# Designing a minibinder against a TfoX/Sxy family protein

The target is a TfoX/Sxy family protein from Actinomycetes, or possibly one domain of it. The binding site spans several strands and loops, with a mix of methionines, aromatic rings and charged side chains.

Target sequence: MGDDTADRIRAMLPVPWREKAMFGGLSFMVDDKMLLNVRRGGDLLVRVDPERSEKLVAEHGVAVAEMGAGRSMGPSWLTVPAEQFAGDEQLRVWLDEALAFNRQAVAHPRRRR

The starting binder has 63 residues and three helices: MKTKEERRAETKRIVDIFADQIKEDIPDIEELAAFLRAFAAQFPGEPDAEFMAEAFEEWIRNN

Modelled complex:
């Protein structure tokens, strides 16, 4: 489950990554941070810039991920259903959002000013 | 094929990274601990689930 989605991501990622089957899916790690998780059910769990979260939710009809008895994972973590990345251009949107935030986190690891 | 010890260590490393990432979104330490415990409980049937649960509890104790 999710093999096709993972293959699409592997073909599209422009940076080195590592994979680990964990957290109910396949986690893609970039620069020693989680980029996204391809969920067993076919959805993506994607880490995005928390300041873009509400806009992405509204524009794409996605949701902030809720894990742990309905607890929110926080605004950075979106659940993206398969229909929202069915085409490669759609998937590229989510990869770009995740990569942009992942690069930001590397650039400022300690404090935000 | 990785040994159990190697999988435990890899699991711990990833858990530590993930917990640090969640801490950025949930800065209140009591709320974070409650989230991490509830999160870890969502995967009881997965390979290495006990390593994951163990790693989350260790992270919570040390933070």
């Amino acid at each position: 489950m999710g093999d096709d989605t993972a293959d699409r991501i592997r073909a599209m990622l422009p940076v080195p990554w590592r994979e680990k089957a964990m957290f109910g899916g396949l986690s893609f790690m970039v620069d020693d941070k989680m980029l996204l998780n391809v969920r067993r059910g076919g959805d993506l769990l994607v880490r995005v810039d928390p300041e873009r979260s509400e806009k992405l939710v509204a524009e794409h009809g996605v949701a902030v991920a809720e894990m742990g008895a309905g607890r929110s994972m926080g605004p950075s973590w979106l659940t993206v259903p398969a229909e929202q990345f069915a085409g490669d251009e759609q998937l590229r949107v989510w990869l770009d959002e995740a990569l942009a935030f992942n690069r930001q986190a590397v650039a400022h690891p300690r404090r935000r000013r | 094929m990785k040994t159990k010890e190697e999988r435990r260590a890899e699991t711990k490393r990833i858990v530590d990274i993930f917990a640090d990432q969640i801490k950025e979104d949930i800065p209140d330490i009591e709320e974070l601990a409650a989230f991490l415990r509830a999160f870890a409980a969502q995967f009881p049937g997965e390979p290495d689930a006990e390593f994951m649960a163990e790693a989350f509890e260790e992270w919570i104790r040390n933070n």

All structures and effects here come from comparing computer predictions, not from measurement. Each candidate mutates the running best binder and is judged against it.

## 1. F56E

Binder Phe56, in helix 3, rests against target Phe23. What happens with F56E?

The candidate ranks worse, and the model cannot place it reliably on the target. A charged side chain is probably a poor partner for that nonpolar ring.

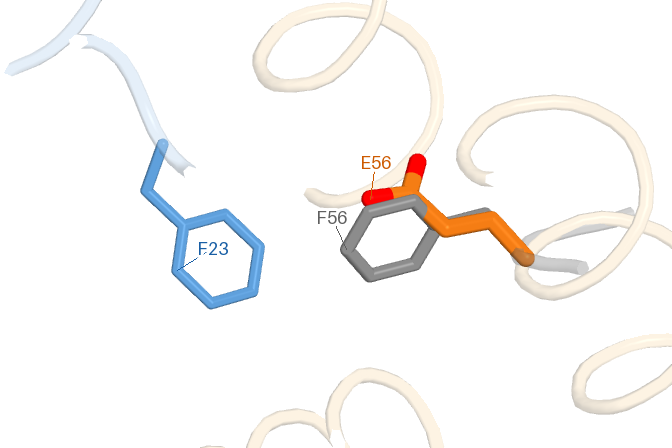
F56E beside target Phe23, with the old side chain in gray, the new one in orange and target residues in blue. Here and below, any dashes link polar atoms that lie close in one sampled model; the discussion ignores those that don't recur across predictions.

## 2. R13E/E58S

Binder Arg13, in helix 1, lies near target Arg18, while Glu58 in helix 3 has no lasting target contact. How does R13E/E58S fare?

The modelled interaction gets stronger, making this the running best. Glu13 forms a salt bridge with target Arg18, and Ser58 stays out of the interface. Turning repulsion into attraction is the likely reason, though neither mutation is tested alone.

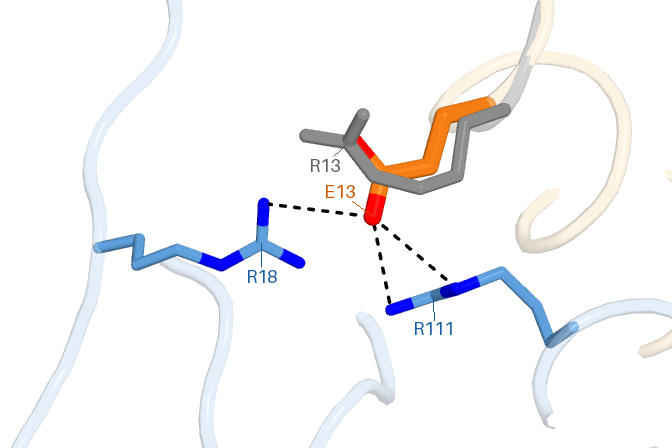
R13E with target Arg18 and Arg111.

## 3. A34L/F35Y

In binder helix 2, Ala34 grazes target Arg71, and Phe35 lies across the target loop at Met67, Gly68, Arg71, Ser72 and Met73. What does A34L/F35Y do?

The calculation disfavors it. Leu34 now packs against target Arg71, but Tyr35 keeps only Met67 and Arg71, and binder Ala38 loses target Gly68. The added bulk may fit this loop poorly.

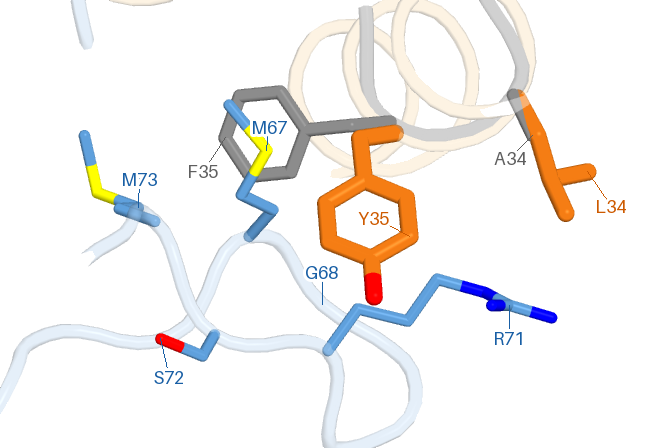
A34L/F35Y with target Met67, Gly68, Arg71, Ser72 and Met73.

## 4. I26T/W59I

Binder Ile26, in a loop, brushes target Ser72 and Met73; Trp59 in helix 3 makes no consistent target contact. Where does I26T/W59I rank?

It ranks far worse. Thr26 only skims target Arg71, and Ile59 remains off the interface. Binder helix 1 gains contacts with target His108, but its Asp25 loses both hydrogen bonds to target Ser76. Shrinking two hydrophobic residues may disturb the binder's core and shift that helix.

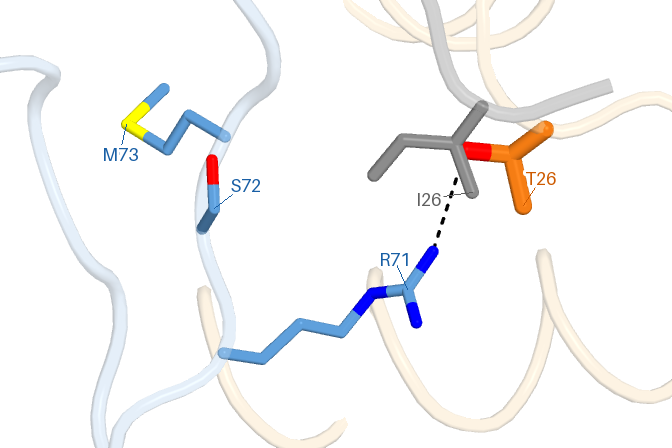
I26T with target Arg71, Ser72 and Met73.

## 5. F18W/E46G

Binder Phe18, in helix 1, nestles among target Phe23, Met34, Met73 and Trp77. The binder's loop residue Glu46 hydrogen-bonds to the target's Gly24 backbone and pairs with Arg40. What follows from F18W/E46G?

The modelled interaction gets much weaker. Trp18 reaches target Leu45 but loses Trp77, and Gly46 holds on to nothing. An oversized ring, the missing polar contacts, or both could be responsible.

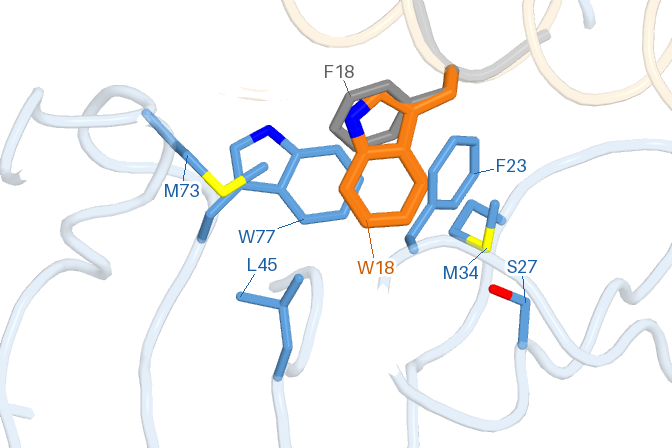
F18W with target Phe23, Met34, Leu45, Met73 and Trp77.

## 6. E10W/I14L

In binder helix 1, Glu10 forms a salt bridge with target Lys20, and Ile14 contacts target Lys20, Met22, Phe23 and Met29. How does E10W/I14L compare?

It is strongly disfavored by the calculation. Leu14 keeps the same partners, while Trp10 lies against target Arg18, Lys20 and Met29. The extra packing may not repay the lost salt bridge, although leucine's different shape could also matter.

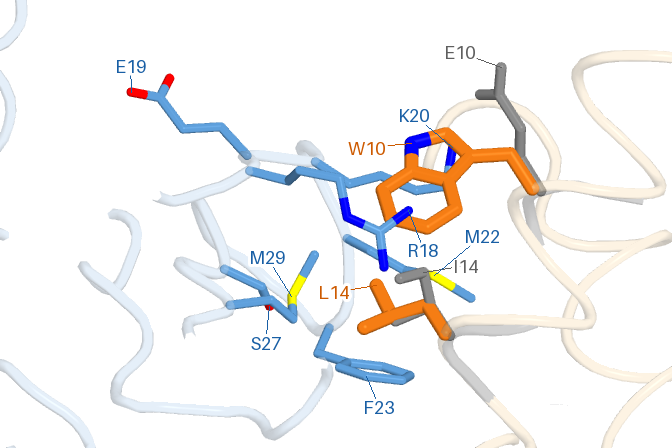
E10W/I14L with target Arg18, Lys20, Met22, Phe23 and Met29.

## 7. I14Y/E24D

Binder Ile14 covers the target patch around Met22 and Phe23, and Glu24, further along helix 1, pairs with target Arg47. What is the effect of I14Y/E24D?

The pair is expected to hurt. Tyr14 loses target Phe23, while Asp24 keeps its salt bridge and adds a hydrogen bond to target His108. New salt bridges also form with target Arg110 and Arg111, so these gains may be outweighed by a poorer fit at position 14.

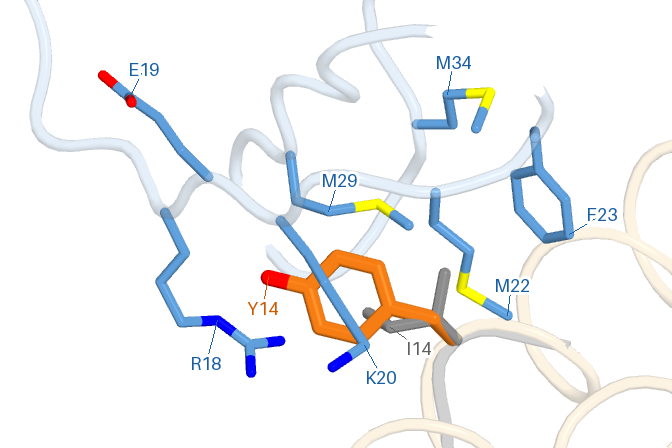
I14Y with target Lys20, Met22, Phe23 and Met29.

## 8. A38S/F56Y

Binder Ala38, in helix 2, sits against target Gly68, and binder Phe56 against target Phe23. What comes of adding a hydroxyl to each with A38S/F56Y?

The result ranks far worse. Both new residues make only glancing contact with those partners. These spots probably prefer nonpolar groups, which would also fit F56E.

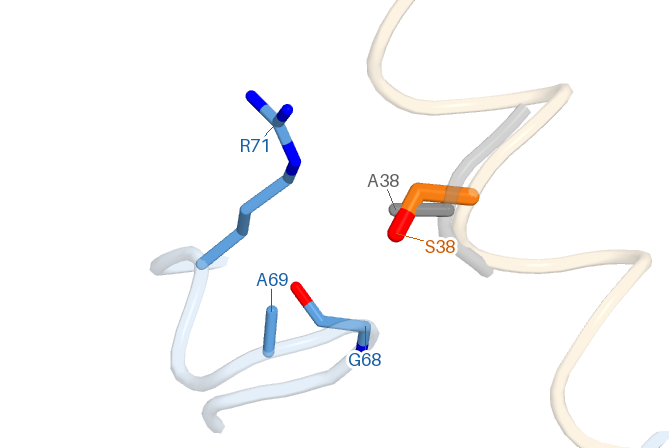
A38S with target Gly68, Ala69 and Arg71.

## 9. M52E

Binder Met52, in helix 3, leans on target Met22 and Phe23. Does M52E help or hurt?

It is expected to hurt. Yet Glu52 keeps both partners and hydrogen-bonds to the target's Phe23 backbone, and binder Asp48 gains a salt bridge with target Lys20. Binder Ile17 loses target Lys33, but the contacts offer no clear explanation.

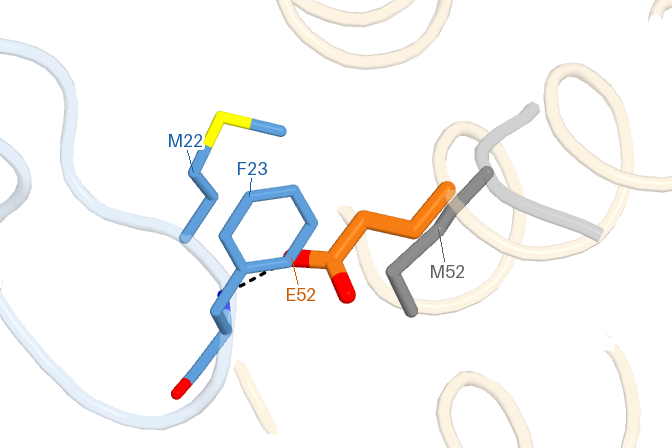
M52E with target Met22 and Phe23.

## 10. E24D/E46Q

Binder Glu24 pairs with target Arg47, and binder Glu46 with target Arg40 and the Gly24 backbone. How does E24D/E46Q turn out?

The modelled interaction weakens. Asp24 retains its salt bridge, whereas neutral Gln46 hardly reaches either partner. The lost charge is a plausible cause, though E24D also appears in unsuccessful candidate 7.

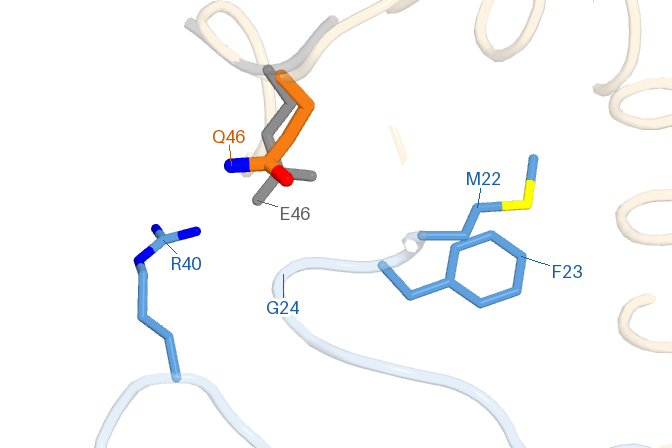
E46Q with target Gly24 and Arg40.

## 11. D25E/A38G

Binder Asp25, at the end of helix 1, meets target Gly74, Pro75 and Ser76, hydrogen-bonding to the serine's backbone and side chain. Binder Ala38 touches target Gly68. What about D25E/A38G?

This candidate ranks worse. Glu25 preserves the hydrogen bonds but loses target Pro75, and Gly38 only brushes target Gly68 and Ala69. Looser packing may be the cost, and glycine can also destabilize a helix.

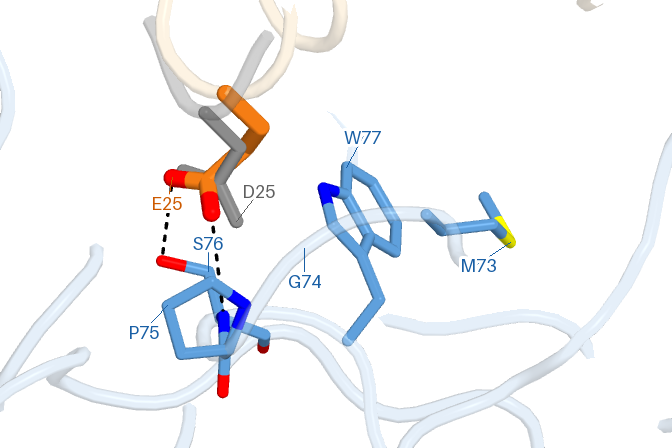
D25E with target Gly74, Pro75 and Ser76.

## 12. I14Q

Binder Ile14 lies against target Lys20, Met22, Phe23 and Met29. What does I14Q do on its own?

The calculation strongly disfavors it and finds no dependable binding arrangement. A polar amide probably suits this largely greasy patch badly. With the leucine and tyrosine candidates also behind, isoleucine's shape may count too.

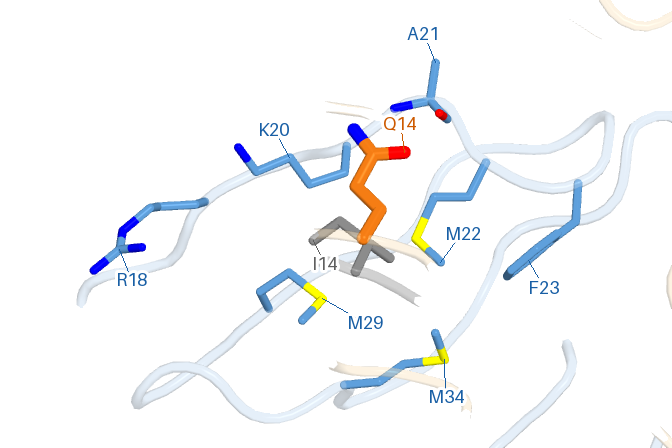
I14Q with target Lys20, Met22, Phe23 and Met29.

## 13. E10P/E46V

Binder Glu10 and Glu46 form salt bridges with target Lys20 and Arg40, respectively. How does E10P/E46V perform?

It ranks far worse, and its placement on the target becomes uncertain. Neither replacement can form a salt bridge, and proline may also distort helix 1.

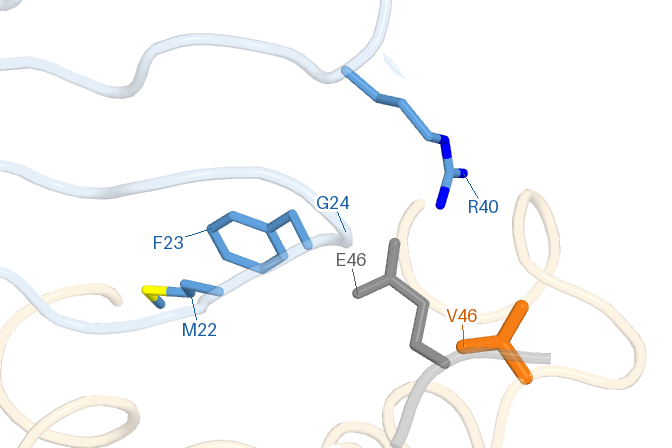
E46V with target Gly24 and Arg40.

## 14. F35S/M52E

Binder Phe35 spreads over the target loop between Met67 and Met73, and binder Met52 contacts target Met22 and Phe23. What happens with F35S/M52E?

The calculation favors it, and it becomes the running best. Ser35 touches only target Met67, and Glu52 again bonds to the target's Phe23 backbone. Binder Phe39 gains a backbone-to-backbone hydrogen bond with target Met67 and packs against Met73, while binder Ile22 reaches Met67 and binder Ile14 loses target Phe23.

Since M52E alone ranks worse on the same background, F35S makes the difference, at least alongside Glu52. A small side chain may let the target loop settle closer, consistent with the bulkier candidate 3 falling behind.

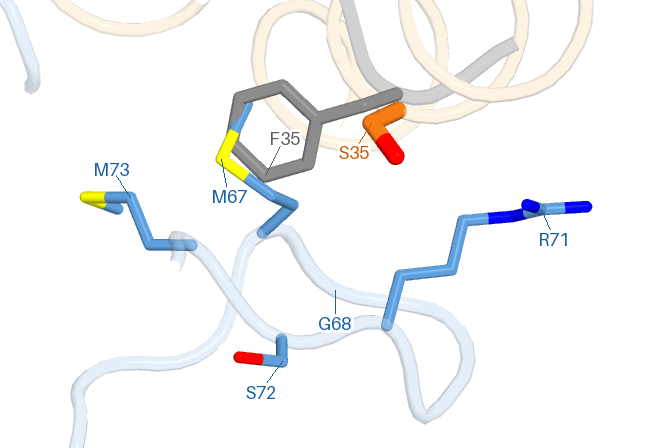
F35S with target Met67, Gly68, Arg71, Ser72 and Met73.

## 15. E31N

Binder Glu31, in helix 2, forms a salt bridge with target Arg71. Which way does E31N move the prediction?

The modelled interaction gets weaker. Asn31 still hydrogen-bonds to the arginine, but a neutral amide probably attracts it less. Binder Gln21 also loses its packing against target Met34.

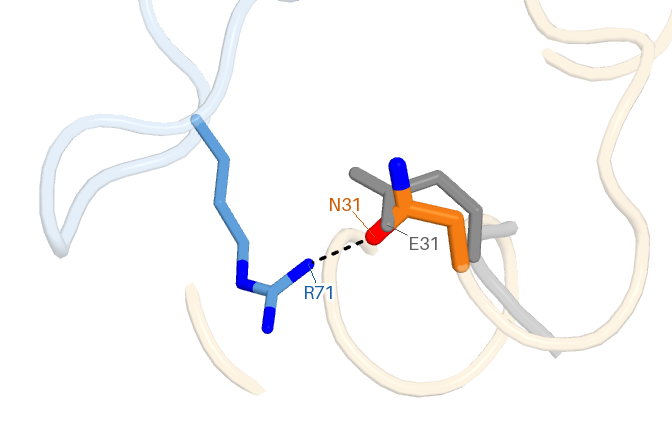
E31N with target Arg71.

## 16. P44V

Binder Pro44, in the loop after helix 2, has no persistent target contact. What does P44V bring?

It is expected to help and takes over as the running best. Val44 stays clear of the target too, while binder Gln42 and Glu46 stop packing against target Gly68 and Gly24, respectively. The contacts do not explain the gain; removing proline may relax the loop.

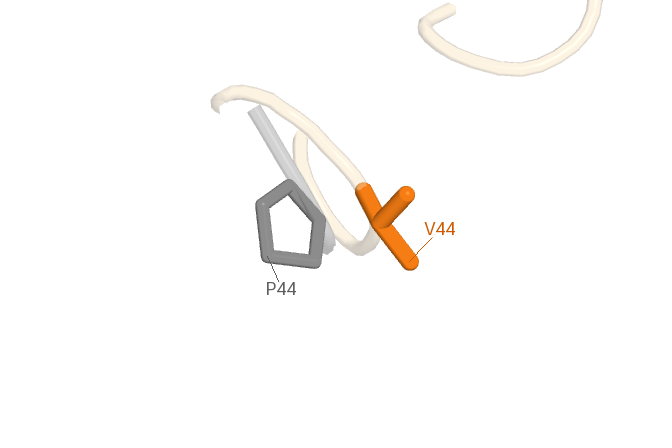
P44V, with no target residue close enough to be drawn.

## 17. R7K/F43H

Binder Arg7, in helix 1, grazes target Lys20, and Phe43 in helix 2 lies against target Phe23 and Gly24. How is R7K/F43H judged?

It ranks far worse. Lys7 loses touch with the target. His43 hydrogen-bonds to target Arg39 and the Phe23 backbone but gives up Gly24, and binder Gln42 loses its bond to the target's Met67 backbone. The new polar contacts may not replace phenylalanine's nonpolar cover.

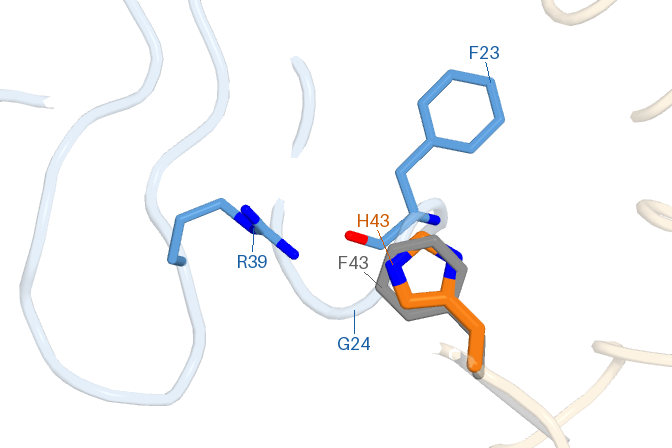
F43H with target Phe23, Gly24 and Arg39.

## 18. E10D/F43H

Binder Glu10 pairs with target Lys20, and binder Phe43 covers target Phe23 and Gly24. Where does E10D/F43H land?

The calculation disfavors it. Asp10 loses the salt bridge, probably for lack of reach. His43 again bonds to the target's Phe23 backbone and loses Gly24. Both histidine candidates fall behind, which casts suspicion on F43H without isolating it.

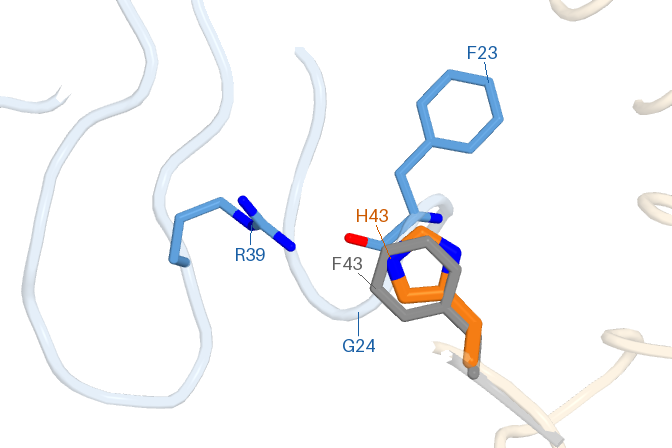
F43H shown with target Phe23, Gly24 and Arg39.

## The final design

Candidate 16 is the best overall, carrying R13E/F35S/P44V/M52E/E58S. It ranks far better than the start, and its interface is predicted with confidence.

Final sequence: MKTKEERRAETKEIVDIFADQIKEDIPDIEELAASLRAFAAQFVGEPDAEFEAEAFESWIRNN

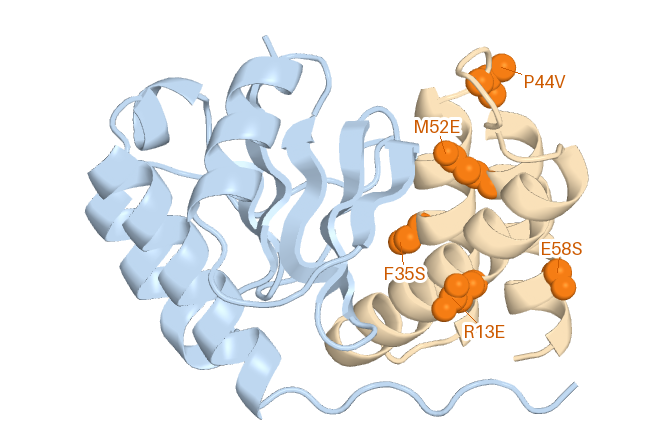
The final complex, with the target in pale blue, the binder in pale orange and side chains that differ from the start as orange spheres.

## What this target wants from a binder

The predictions favor a nonpolar center. Binder Val15, Phe18, Phe39, Phe43 and Phe56 surround target Phe23, binder Ile14 covers target Met22 and Met29, and binder Phe18 and Ile22 meet target Met73 and Trp77.

Around that center, they favor acidic side chains facing the target's positive charges: binder Glu10 for Lys20, Glu13 for Arg18, Glu24 for Arg47, Glu31 for Arg71 and Glu46 for Arg40. Binder Gln21 and Asp25 add hydrogen bonds to target Met34 and Ser76. Along the target's Met67 loop, small residues do best, with Ala38 and Ser35 on the binder, the latter tested only with Glu52. Valine is preferred to proline at binder position 44.

The calculations argue against polar replacements at binder positions 14 and 56, and against neutralizing Glu31. Less certainly, because the mutations come in pairs, they discourage larger rings at 18 or 35, histidine at 43, removing the charge at 10 or 46, and shrinking Ile26 and Trp59.